Side-chain replacements in an antibody Fv against a tail assembly chaperone

The target is a tail assembly chaperone: MSVQIQLRGKDGKLHTFEEKHITAGKRLEMMDLVPEQYPDASSREFYEIELDFIAGLFKDERVSRDAILEGVDSWDLDNFMQGVMAQLMGYDPKVILESESPETKSSDE

The starting Fv, with its heavy chain (HC) and light chain (LC) each numbered sequentially: VH: QVQLVQSGAEVKKPGSSVKVSCKASGYIFNYKSISWVRQAPGQGLEWIGGILIYYGSTNYNAKFQGRVTITVDKSTTTAYMELSSLRSEDTAVYFCARGPLFGPWRYMDVWGQGTTVTVSS VL: DIQMTQSPSSLSASVGDRVTITCKASQSIDIFLAWYQQKPGKAPKFLIYAASKLASGVPDRFSGSGSGTDFTLTISSLQPEDFATYFCQQYFRLPLTFGQGTKLEIK

The two are predicted to dock like this:
């Protein structure tokens, strides 16, 4: 299983990062990313927990919470997070983000 | 188009139960959440609970804990809310609403049309 | 639980008016606030999230502002279709809670 993301670097360009071997341990950790496991967390704290999980998927140390926050446009952060998690669930992130589109694109994939 | 279509109006006696359905279409059901919200006549909105569909994880407002059960049938992309031990103050319109799967934030971007539940003798 | 209090409870306005509705949280909710519009006999319609981000398809005459405890929904030039009840909702902590609503009526 692999996960791919794009982050905008300081040069203003999108750079692609890929992790080809996501462990079963990381998938189990994903299953615990629910509010019930963090009852004292605010929404901001829960966002940070999720971003730290996403950064921890990558061995490349250039992928960090700060790199994600700086390299993903603020209006795209929710879509970014959904896209990463979709890949871990085995869905195409474009299908997830576009499933709210016209009927011709709702073919069950 | 993204759509939530709810079951029809119900008239119930005190002490009975009601189960409202919410059929989702136009999106990948498993990748979202469903919340249930009610509105008594002339009143505001009250969150009952919700489910993170992929995880099967439910959260209930403590006011309803013990009387409410939220379930899904992934094969029919349908969510259900069952409220038991009905009282007259449970008379309300019950809405299902879609939200994001991730994060603790559950704003509700698509709403069903509502199901009127009337509890009277 | 976080209590959300809206002001005013109702107001009357004319087409073309600038309208402001406020929402106050009983404790800081950061920016985790949504606004909804509800017309009689209809479901709420999603307007704004993250205090200020417009939902898809919402006219730009709607705007939201605020953080912490004090939030504002503004309609810059009221249209006939804007007469409705407006609700704020916090999503900073469970349980999710709504304001009591502000009814906007035609003058």
């Amino acid at each position: 299983m692999s996960v791919q993301i794009q982050l905008r670097g300081k040069d203003g360009k999108l750079h692609t990062f890929e992790e080809k071997h996501i462990t079963a341990g990381k998938r189990l950790e994903m299953m615990d990313l629910v509010p019930e496991q963090y009852p004292d967390a605010s929404s901001r704290e829960f966002y940070e927990i999720e971003l730290d999980f996403i950064a921890g998927l990558f061995k490349d140390e250039r992928v960090s919470r700060d790199a994600i926050l700086e390299g993903v446009d603020s209006w795209d952060l929710d879509n970014f997070m959904q896209g990463v998690m979709a890949q871990l669930m085995g869905y195409d992130p474009k299908v997830i983000l576009e499933s709210e589109s016209p009927e011709t694109k709702s073919s069950d994939e | 188009q993204v759509q939530l279509v709810q079951s029809g109006a119900e008239v119930k006696k005190p002490g009975s139960s009601v189960k409202v359905s919410c059929k989702a279409s136009g999106y990948i059901f498993n990748y979202k959440s469903i919340s249930w919200v009610r509105q008594a006549p002339g009143q505001g909105l009250e969150w009952i609970g919700g489910i993170l569909i992929y995880y099967g994880s439910t959260n209930y407002n403590a006011k309803f804990q013990g009387r409410v059960t939220i379930t899904v049938d992934k094969s029919t992309t349908t969510a259900y809310m069952e409220l038991s031990s009905l009282r007259s103050e449970d008379t309300a319109v019950y809405f299902c609403a879609r939200g994001p799967l991730f994060g603790p934030w559950r704003y509700m971007d698509v709403w069903g049309q509502g199901t009127t539940v009337t509890v009277s003798s | 639980d976080i209590q959300m209090t809206q002001s005013p409870s109702s107001l009357s306005a004319s087409v073309g008016d600038r309208v402001t509705i406020t929402c106050k949280a009983s404790q800081s909710i950061d920016i985790f606030l949504a606004w909804y519009q509800q017309k009689p006999g209809k479901a709420p319609k999603f307007l704004i999230y993250a205090a200020s981000k417009l939902a898809s398809g919402v006219p730009d005459r709607f705007s939201g502002s605020g953080s912490g405890t004090d939030f504002t929904l503004t309609i810059s030039s009221l249209q006939p279709e804007d007469f409705a009840t407006y609700f704020c909702q916090q999503y900073f902590r469970l349980p999710l809670t709504f304001g009591q609503g502000t009814k906007l009526e035609i003058k």

Every structure and binding effect described here is a computational prediction, not a measurement.

After LC F32T, the binder is predicted to lose affinity relative to the starting design. The phenylalanine in CDR-L1 lies against target S43, R44 and Y47, whereas the threonine cannot be placed with confidence. A short, branched side chain probably cannot cover the surface that the ring does. The starting design remains the current lead.

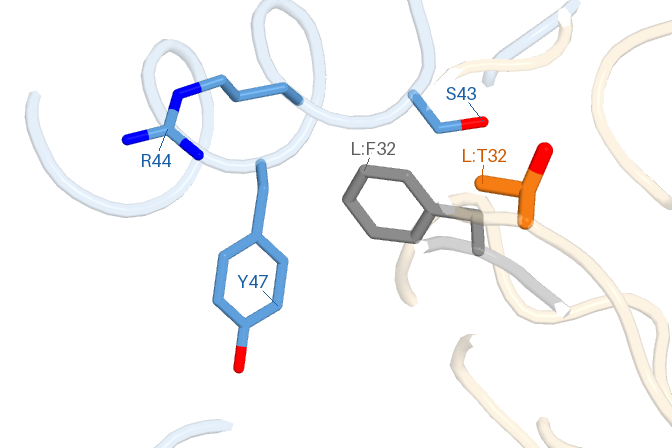
LC F32T beside target S43, R44 and Y47, with the old side chain in gray, the new one in orange and target residues in blue. Dashes in these pictures mark polar contacts in a single prediction; some don't hold up in repeat predictions, and the text doesn't count them.

Per the model, LC K53L greatly enhances recognition of the target. Both side chains at this CDR-L2 position rest against target W75, and leucine plausibly suits the indole better because it offers a nonpolar surface with no charge to keep solvated. Elsewhere, HC K32 gains a hydrogen bond to target Q82 and HC Y55 gains one to the backbone of target M30, while HC L52 loses contact with target V34. This design becomes the current lead.

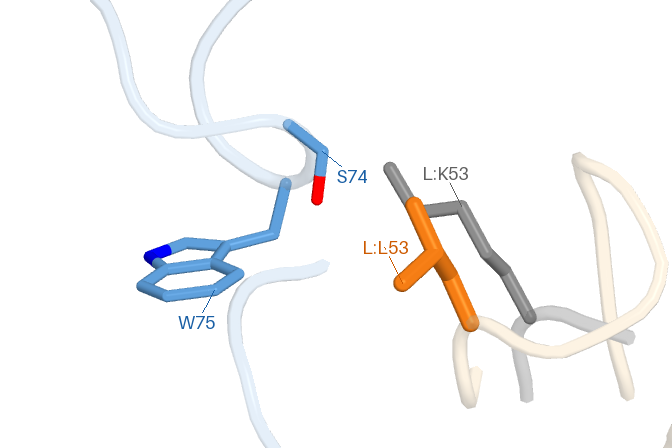
LC K53L with target S74 and W75.

Under HC Y31F/S57D, predicted binding is worse. In CDR-H1, phenylalanine keeps the tyrosine's contacts with target M89 and I96 and adds target Y91, but it stops packing against target Q82 and A86, and its hydrogen bond to Q82 comes from its own backbone. HC K32 also loses its bond to that glutamine. In CDR-H2, the serine hydrogen-bonds to target E36, whereas aspartate puts a negative charge beside that carboxylate. Repulsion is a reasonable suspect, though the effects of the two replacements cannot be separated. Neither is kept.

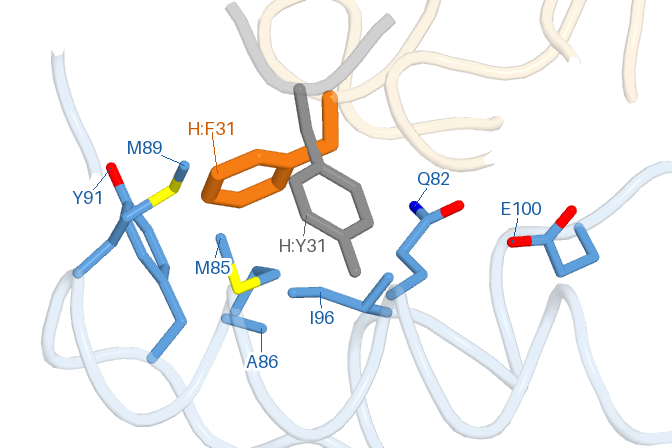
HC Y31F among target Q82, A86, M89, Y91 and I96.

Following LC F92D, the target is expected to be bound better than by the current lead. This CDR-L3 residue gives up its ring contact with target S42, keeps its main-chain hydrogen bond with target S43, and now bonds to the S43 backbone through its side chain. That serine lies at the start of a helix, where exposed amides often welcome a carboxylate, which may explain the gain. HC V2 and V110 also pick up contacts with target P102. The replacement is carried forward with LC K53L.

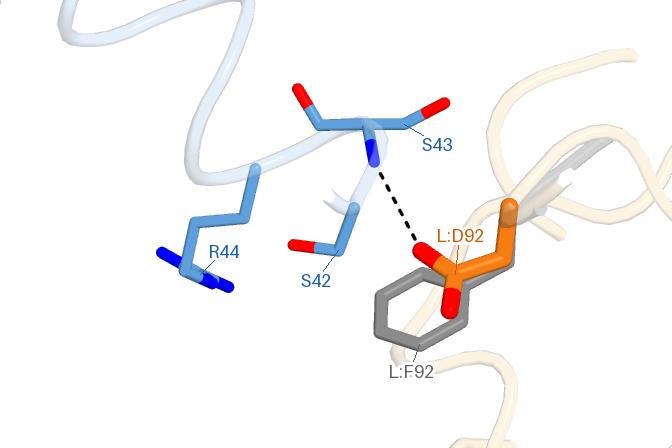
LC F92D next to target S42, S43 and R44.

Variant HC Y31I/G103L behaves as an improved binder in the calculation. Isoleucine keeps the contacts with target A86 and M89, exchanges packing against target Q82 and I96 for target Y91, and bonds to Q82 through its own backbone. In CDR-H3, the glycine's backbone hydrogen bond to target E50 gives way to a leucine contact with target F46. HC L101 gains a backbone bond to target Q82, while HC S57 and W105 lose their respective contacts with target V34 and P35. Both new side chains meet nonpolar surface, and this design alone cannot say which helps. Both join the current lead.

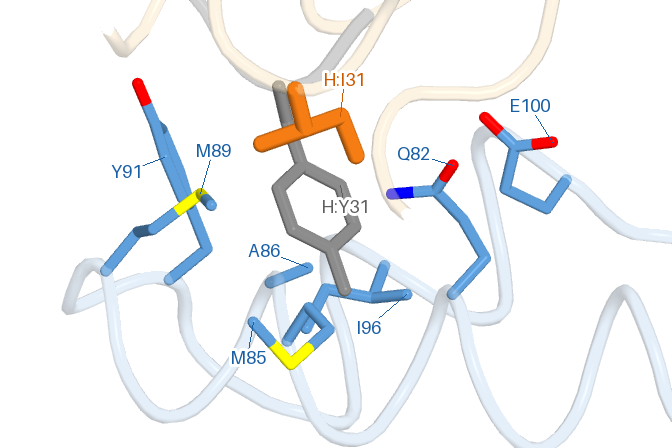
HC Y31I among target Q82, A86, M89, Y91 and I96.

With HC N30L, the prediction is a binder likely on par with the current lead. The CDR-H1 asparagine only grazes target Y91, and leucine settles against the ring. The fuller contact brings no evident benefit, perhaps because this loop lies at the edge of the site. The asparagine stays.

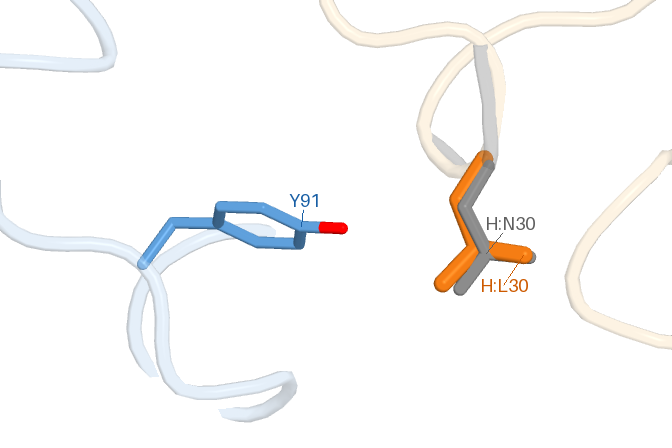
HC N30L beside target Y91.

After HC Y55F, the binder is expected to match the current lead in affinity. The CDR-H2 ring still lies against target M31 and V34, but the hydrogen bond to the backbone of target M30 goes with the hydroxyl. Either that bond is worth little, or new contacts elsewhere offset it, among them a hydrogen bond from HC R106 to target Y47. The tyrosine is retained.

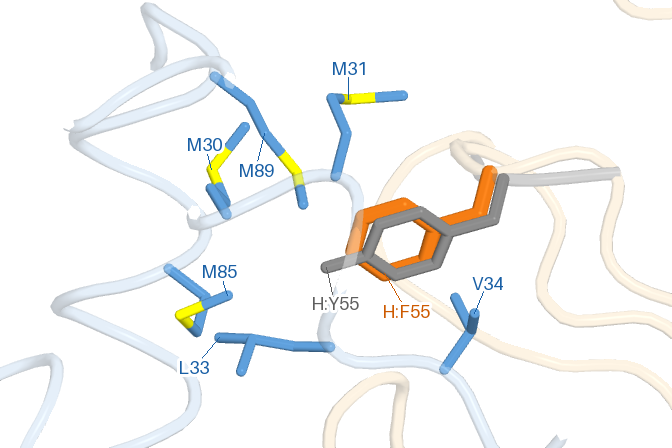
HC Y55F with target M30, M31 and V34.

Per the model, LC Y49H probably leaves recognition of the target intact. This framework tyrosine hydrogen-bonds to the backbone of target W75, whereas histidine merely brushes target D78. Meanwhile HC R106 gains a salt bridge to target D78, along with packing and a hydrogen bond at target Y47, so one set of polar contacts may be standing in for another. The current lead is unchanged.

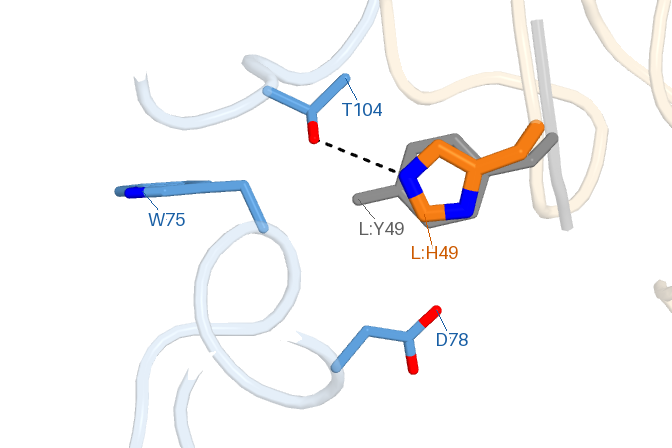
LC Y49H near target W75 and D78.

Under LC Y91T, computed binding is essentially unaffected. This CDR-L3 position hydrogen-bonds to target S43 through its backbone, and threonine does the same. A main-chain contact has little need of a ring, which probably explains why such a large change in size is tolerated. The replacement is not carried forward.

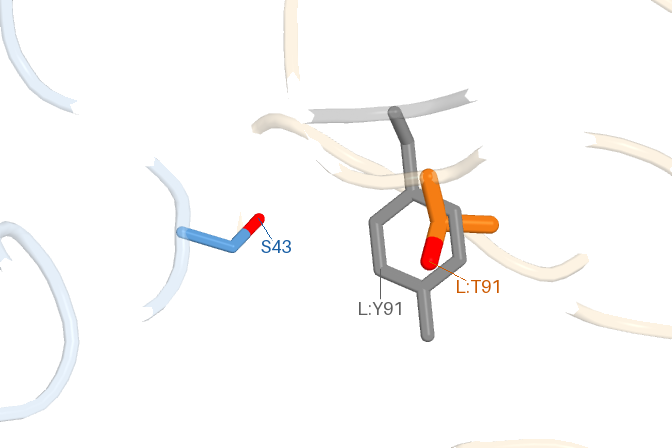
LC Y91T beside target S43.

Following HC Y54K/LC F32Y, the target is predicted to be bound less well than by the current lead. HC Y54 in CDR-H2 spans target M30, M31 and M89, and lysine retains only M89. Nearby, HC L52 loses target P35 and HC Y55 loses its bond to the target M30 backbone, although some contacts form elsewhere. The new LC tyrosine keeps the phenylalanine's contacts with target S43, R44 and Y47. I suspect the cost lies in trading a ring for a charge on the methionine patch, but neither replacement is tested alone. Both are dropped.

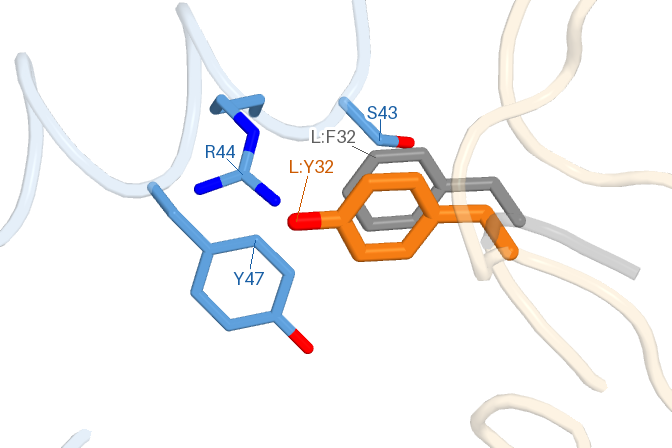
LC F32Y against target S43, R44 and Y47.

Variant HC I31M is modelled as a binder equivalent to the current lead. Methionine preserves the backbone bond to target Q82 and the contacts with target A86, M89 and Y91, and it extends to target M85 and I96. The extra reach may be offset by the cost of ordering a more flexible chain. Either aliphatic residue seems to suit the site, and isoleucine stays.

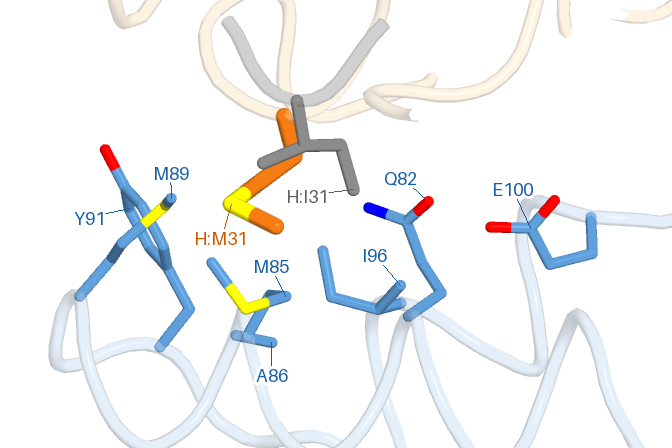
HC I31M among target Q82, M85, A86, M89, Y91 and I96.

With HC L103G, predicted affinity is about level with the current lead. Restoring glycine removes the leucine's packing against target F46 and leaves only glancing contact with target P35, F46 and E50. This separates the earlier HC Y31I/G103L pair: since the leucine can go at no apparent cost, the isoleucine probably accounts for most of that gain. The current lead keeps its leucine.

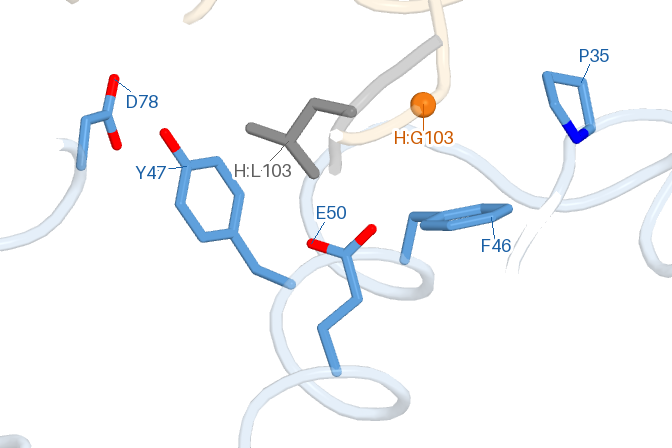
HC L103G near target P35, F46 and E50.

After HC Y54F, the binder is predicted to show much the same affinity as the current lead. Phenylalanine covers target M30, M31 and M89 just as tyrosine does. Aromatic rings pair well with methionine side chains, so the ring appears to be the useful part and the hydroxyl dispensable. The replacement is not adopted.

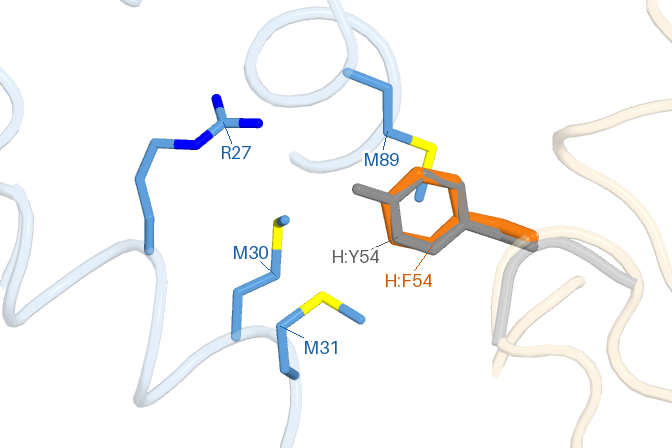
HC Y54F against target M30, M31 and M89.

Per the model, LC R93K probably preserves recognition of the target. The CDR-L3 arginine rests against target S42 and hydrogen-bonds to the backbone of target D40. Lysine keeps the positive charge and the S42 contact but loses the bond, which may be worth little on a loop where water can compete for it. Arginine remains in the current lead.

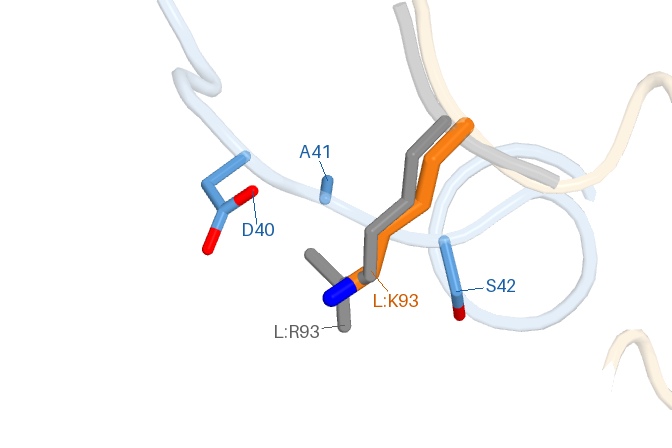
LC R93K alongside target D40, A41 and S42.

Under LC Y49T, modelled binding is about the same. Threonine loses the tyrosine's bond to the target W75 backbone and makes no lasting contact of its own, while HC S57 meets target V34 and HC R106 meets target Y47. Taken with the histidine design, this suggests that the interface depends little on this framework side chain. The current lead stands.

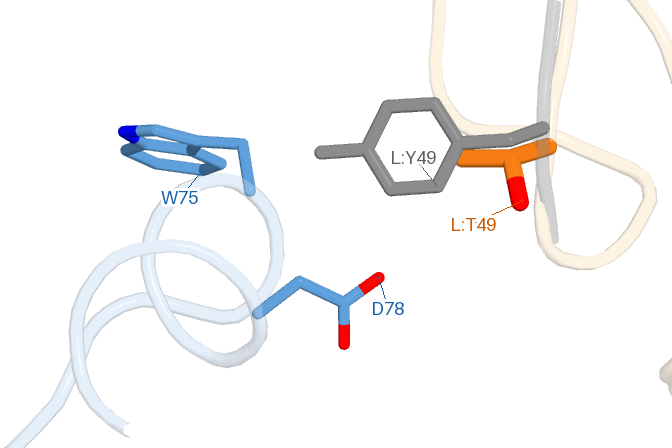
LC Y49T near target W75 and D78.

Following HC L103F, the target is expected to be bound as well as by the current lead. Phenylalanine takes over the leucine's contact with target F46, but the neighbouring HC P104 loses its own, and a few contacts shift in CDR-H1 and CDR-H2. With glycine, leucine and phenylalanine all comparable, side-chain size seems to matter little here. Leucine is kept.

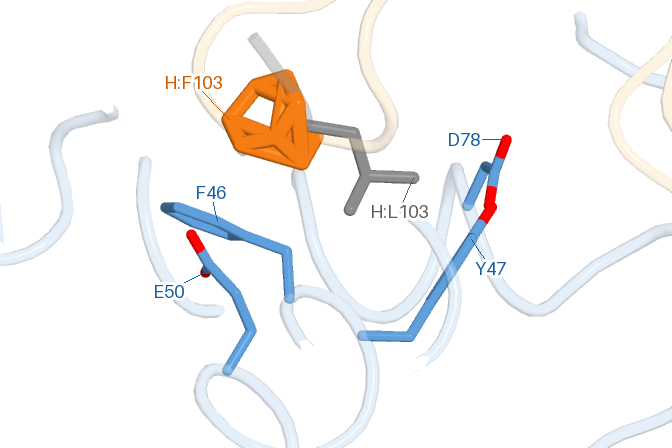
HC L103F with target F46, Y47, E50 and D78.

Variant HC L101V behaves in the prediction like the current lead. Valine maintains both the backbone hydrogen bond to target Q82 and the nonpolar contact with target M89, so the shorter side chain apparently supplies what this CDR-H3 position needs. The replacement is not taken up.

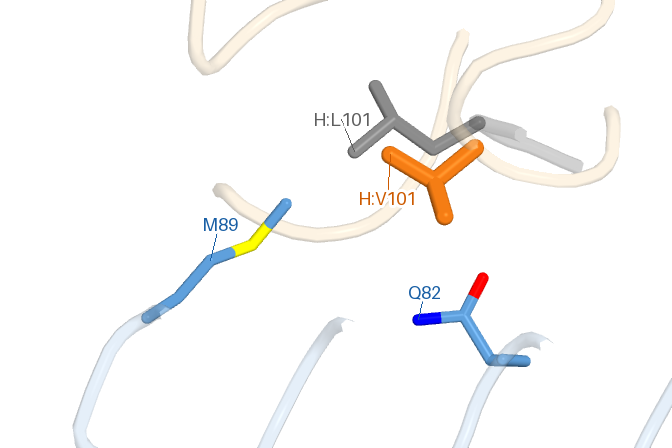
HC L101V beside target Q82 and M89.

The best design overall carries HC Y31I/G103L and LC K53L/F92D. Its interface is modelled with confidence, and it is predicted to bind far better than the start.

Its sequence is: VH: QVQLVQSGAEVKKPGSSVKVSCKASGYIFNIKSISWVRQAPGQGLEWIGGILIYYGSTNYNAKFQGRVTITVDKSTTTAYMELSSLRSEDTAVYFCARGPLFLPWRYMDVWGQGTTVTVSS VL: DIQMTQSPSSLSASVGDRVTITCKASQSIDIFLAWYQQKPGKAPKFLIYAASLLASGVPDRFSGSGSGTDFTLTISSLQPEDFATYFCQQYDRLPLTFGQGTKLEIK

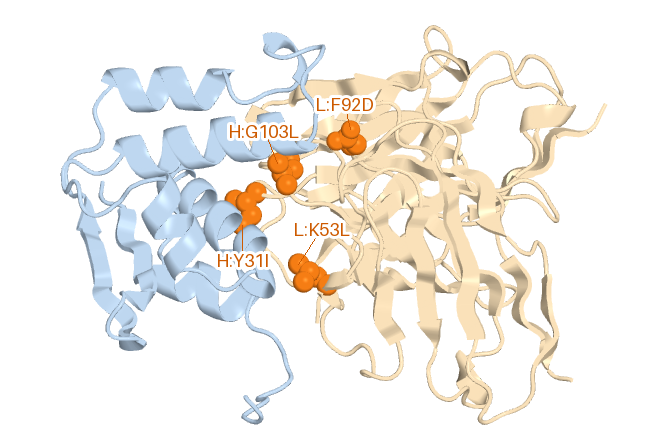
The whole final complex, with the target in pale blue, the binder in pale orange and the side chains that differ from the start as orange spheres.

The predictions favor a binder that covers this target's methionine-rich surface with nonpolar side chains. That means isoleucine or methionine at HC 31 against target A86, M89 and Y91, and aromatic rings, with or without hydroxyls, at HC 54 and 55 over target M30, M31, V34 and M89. Leucine or valine serves at HC 101. HC F102 also lies broadly against the target around M81, Q82 and M85, although no replacement tests its importance.

On the light chain, the predictions favor a ring at LC 32 against target S43, R44 and Y47, and aspartate at LC 92 by the target S43 backbone. Leucine in place of lysine at LC 53 gives the largest predicted gain, though its contact with target W75 is not a steady feature of the final model and may not be the whole explanation. HC 30 and 103 and LC 49, 91 and 93 tolerate the replacements tried, and extra contacts do not by themselves improve predicted affinity.

The clearest thing to avoid is shrinking LC 32 to threonine. With less certainty, since each comes paired with another replacement, the predictions also argue against an acid at HC 57 beside target E36 and a lysine at HC 54 on the methionine patch.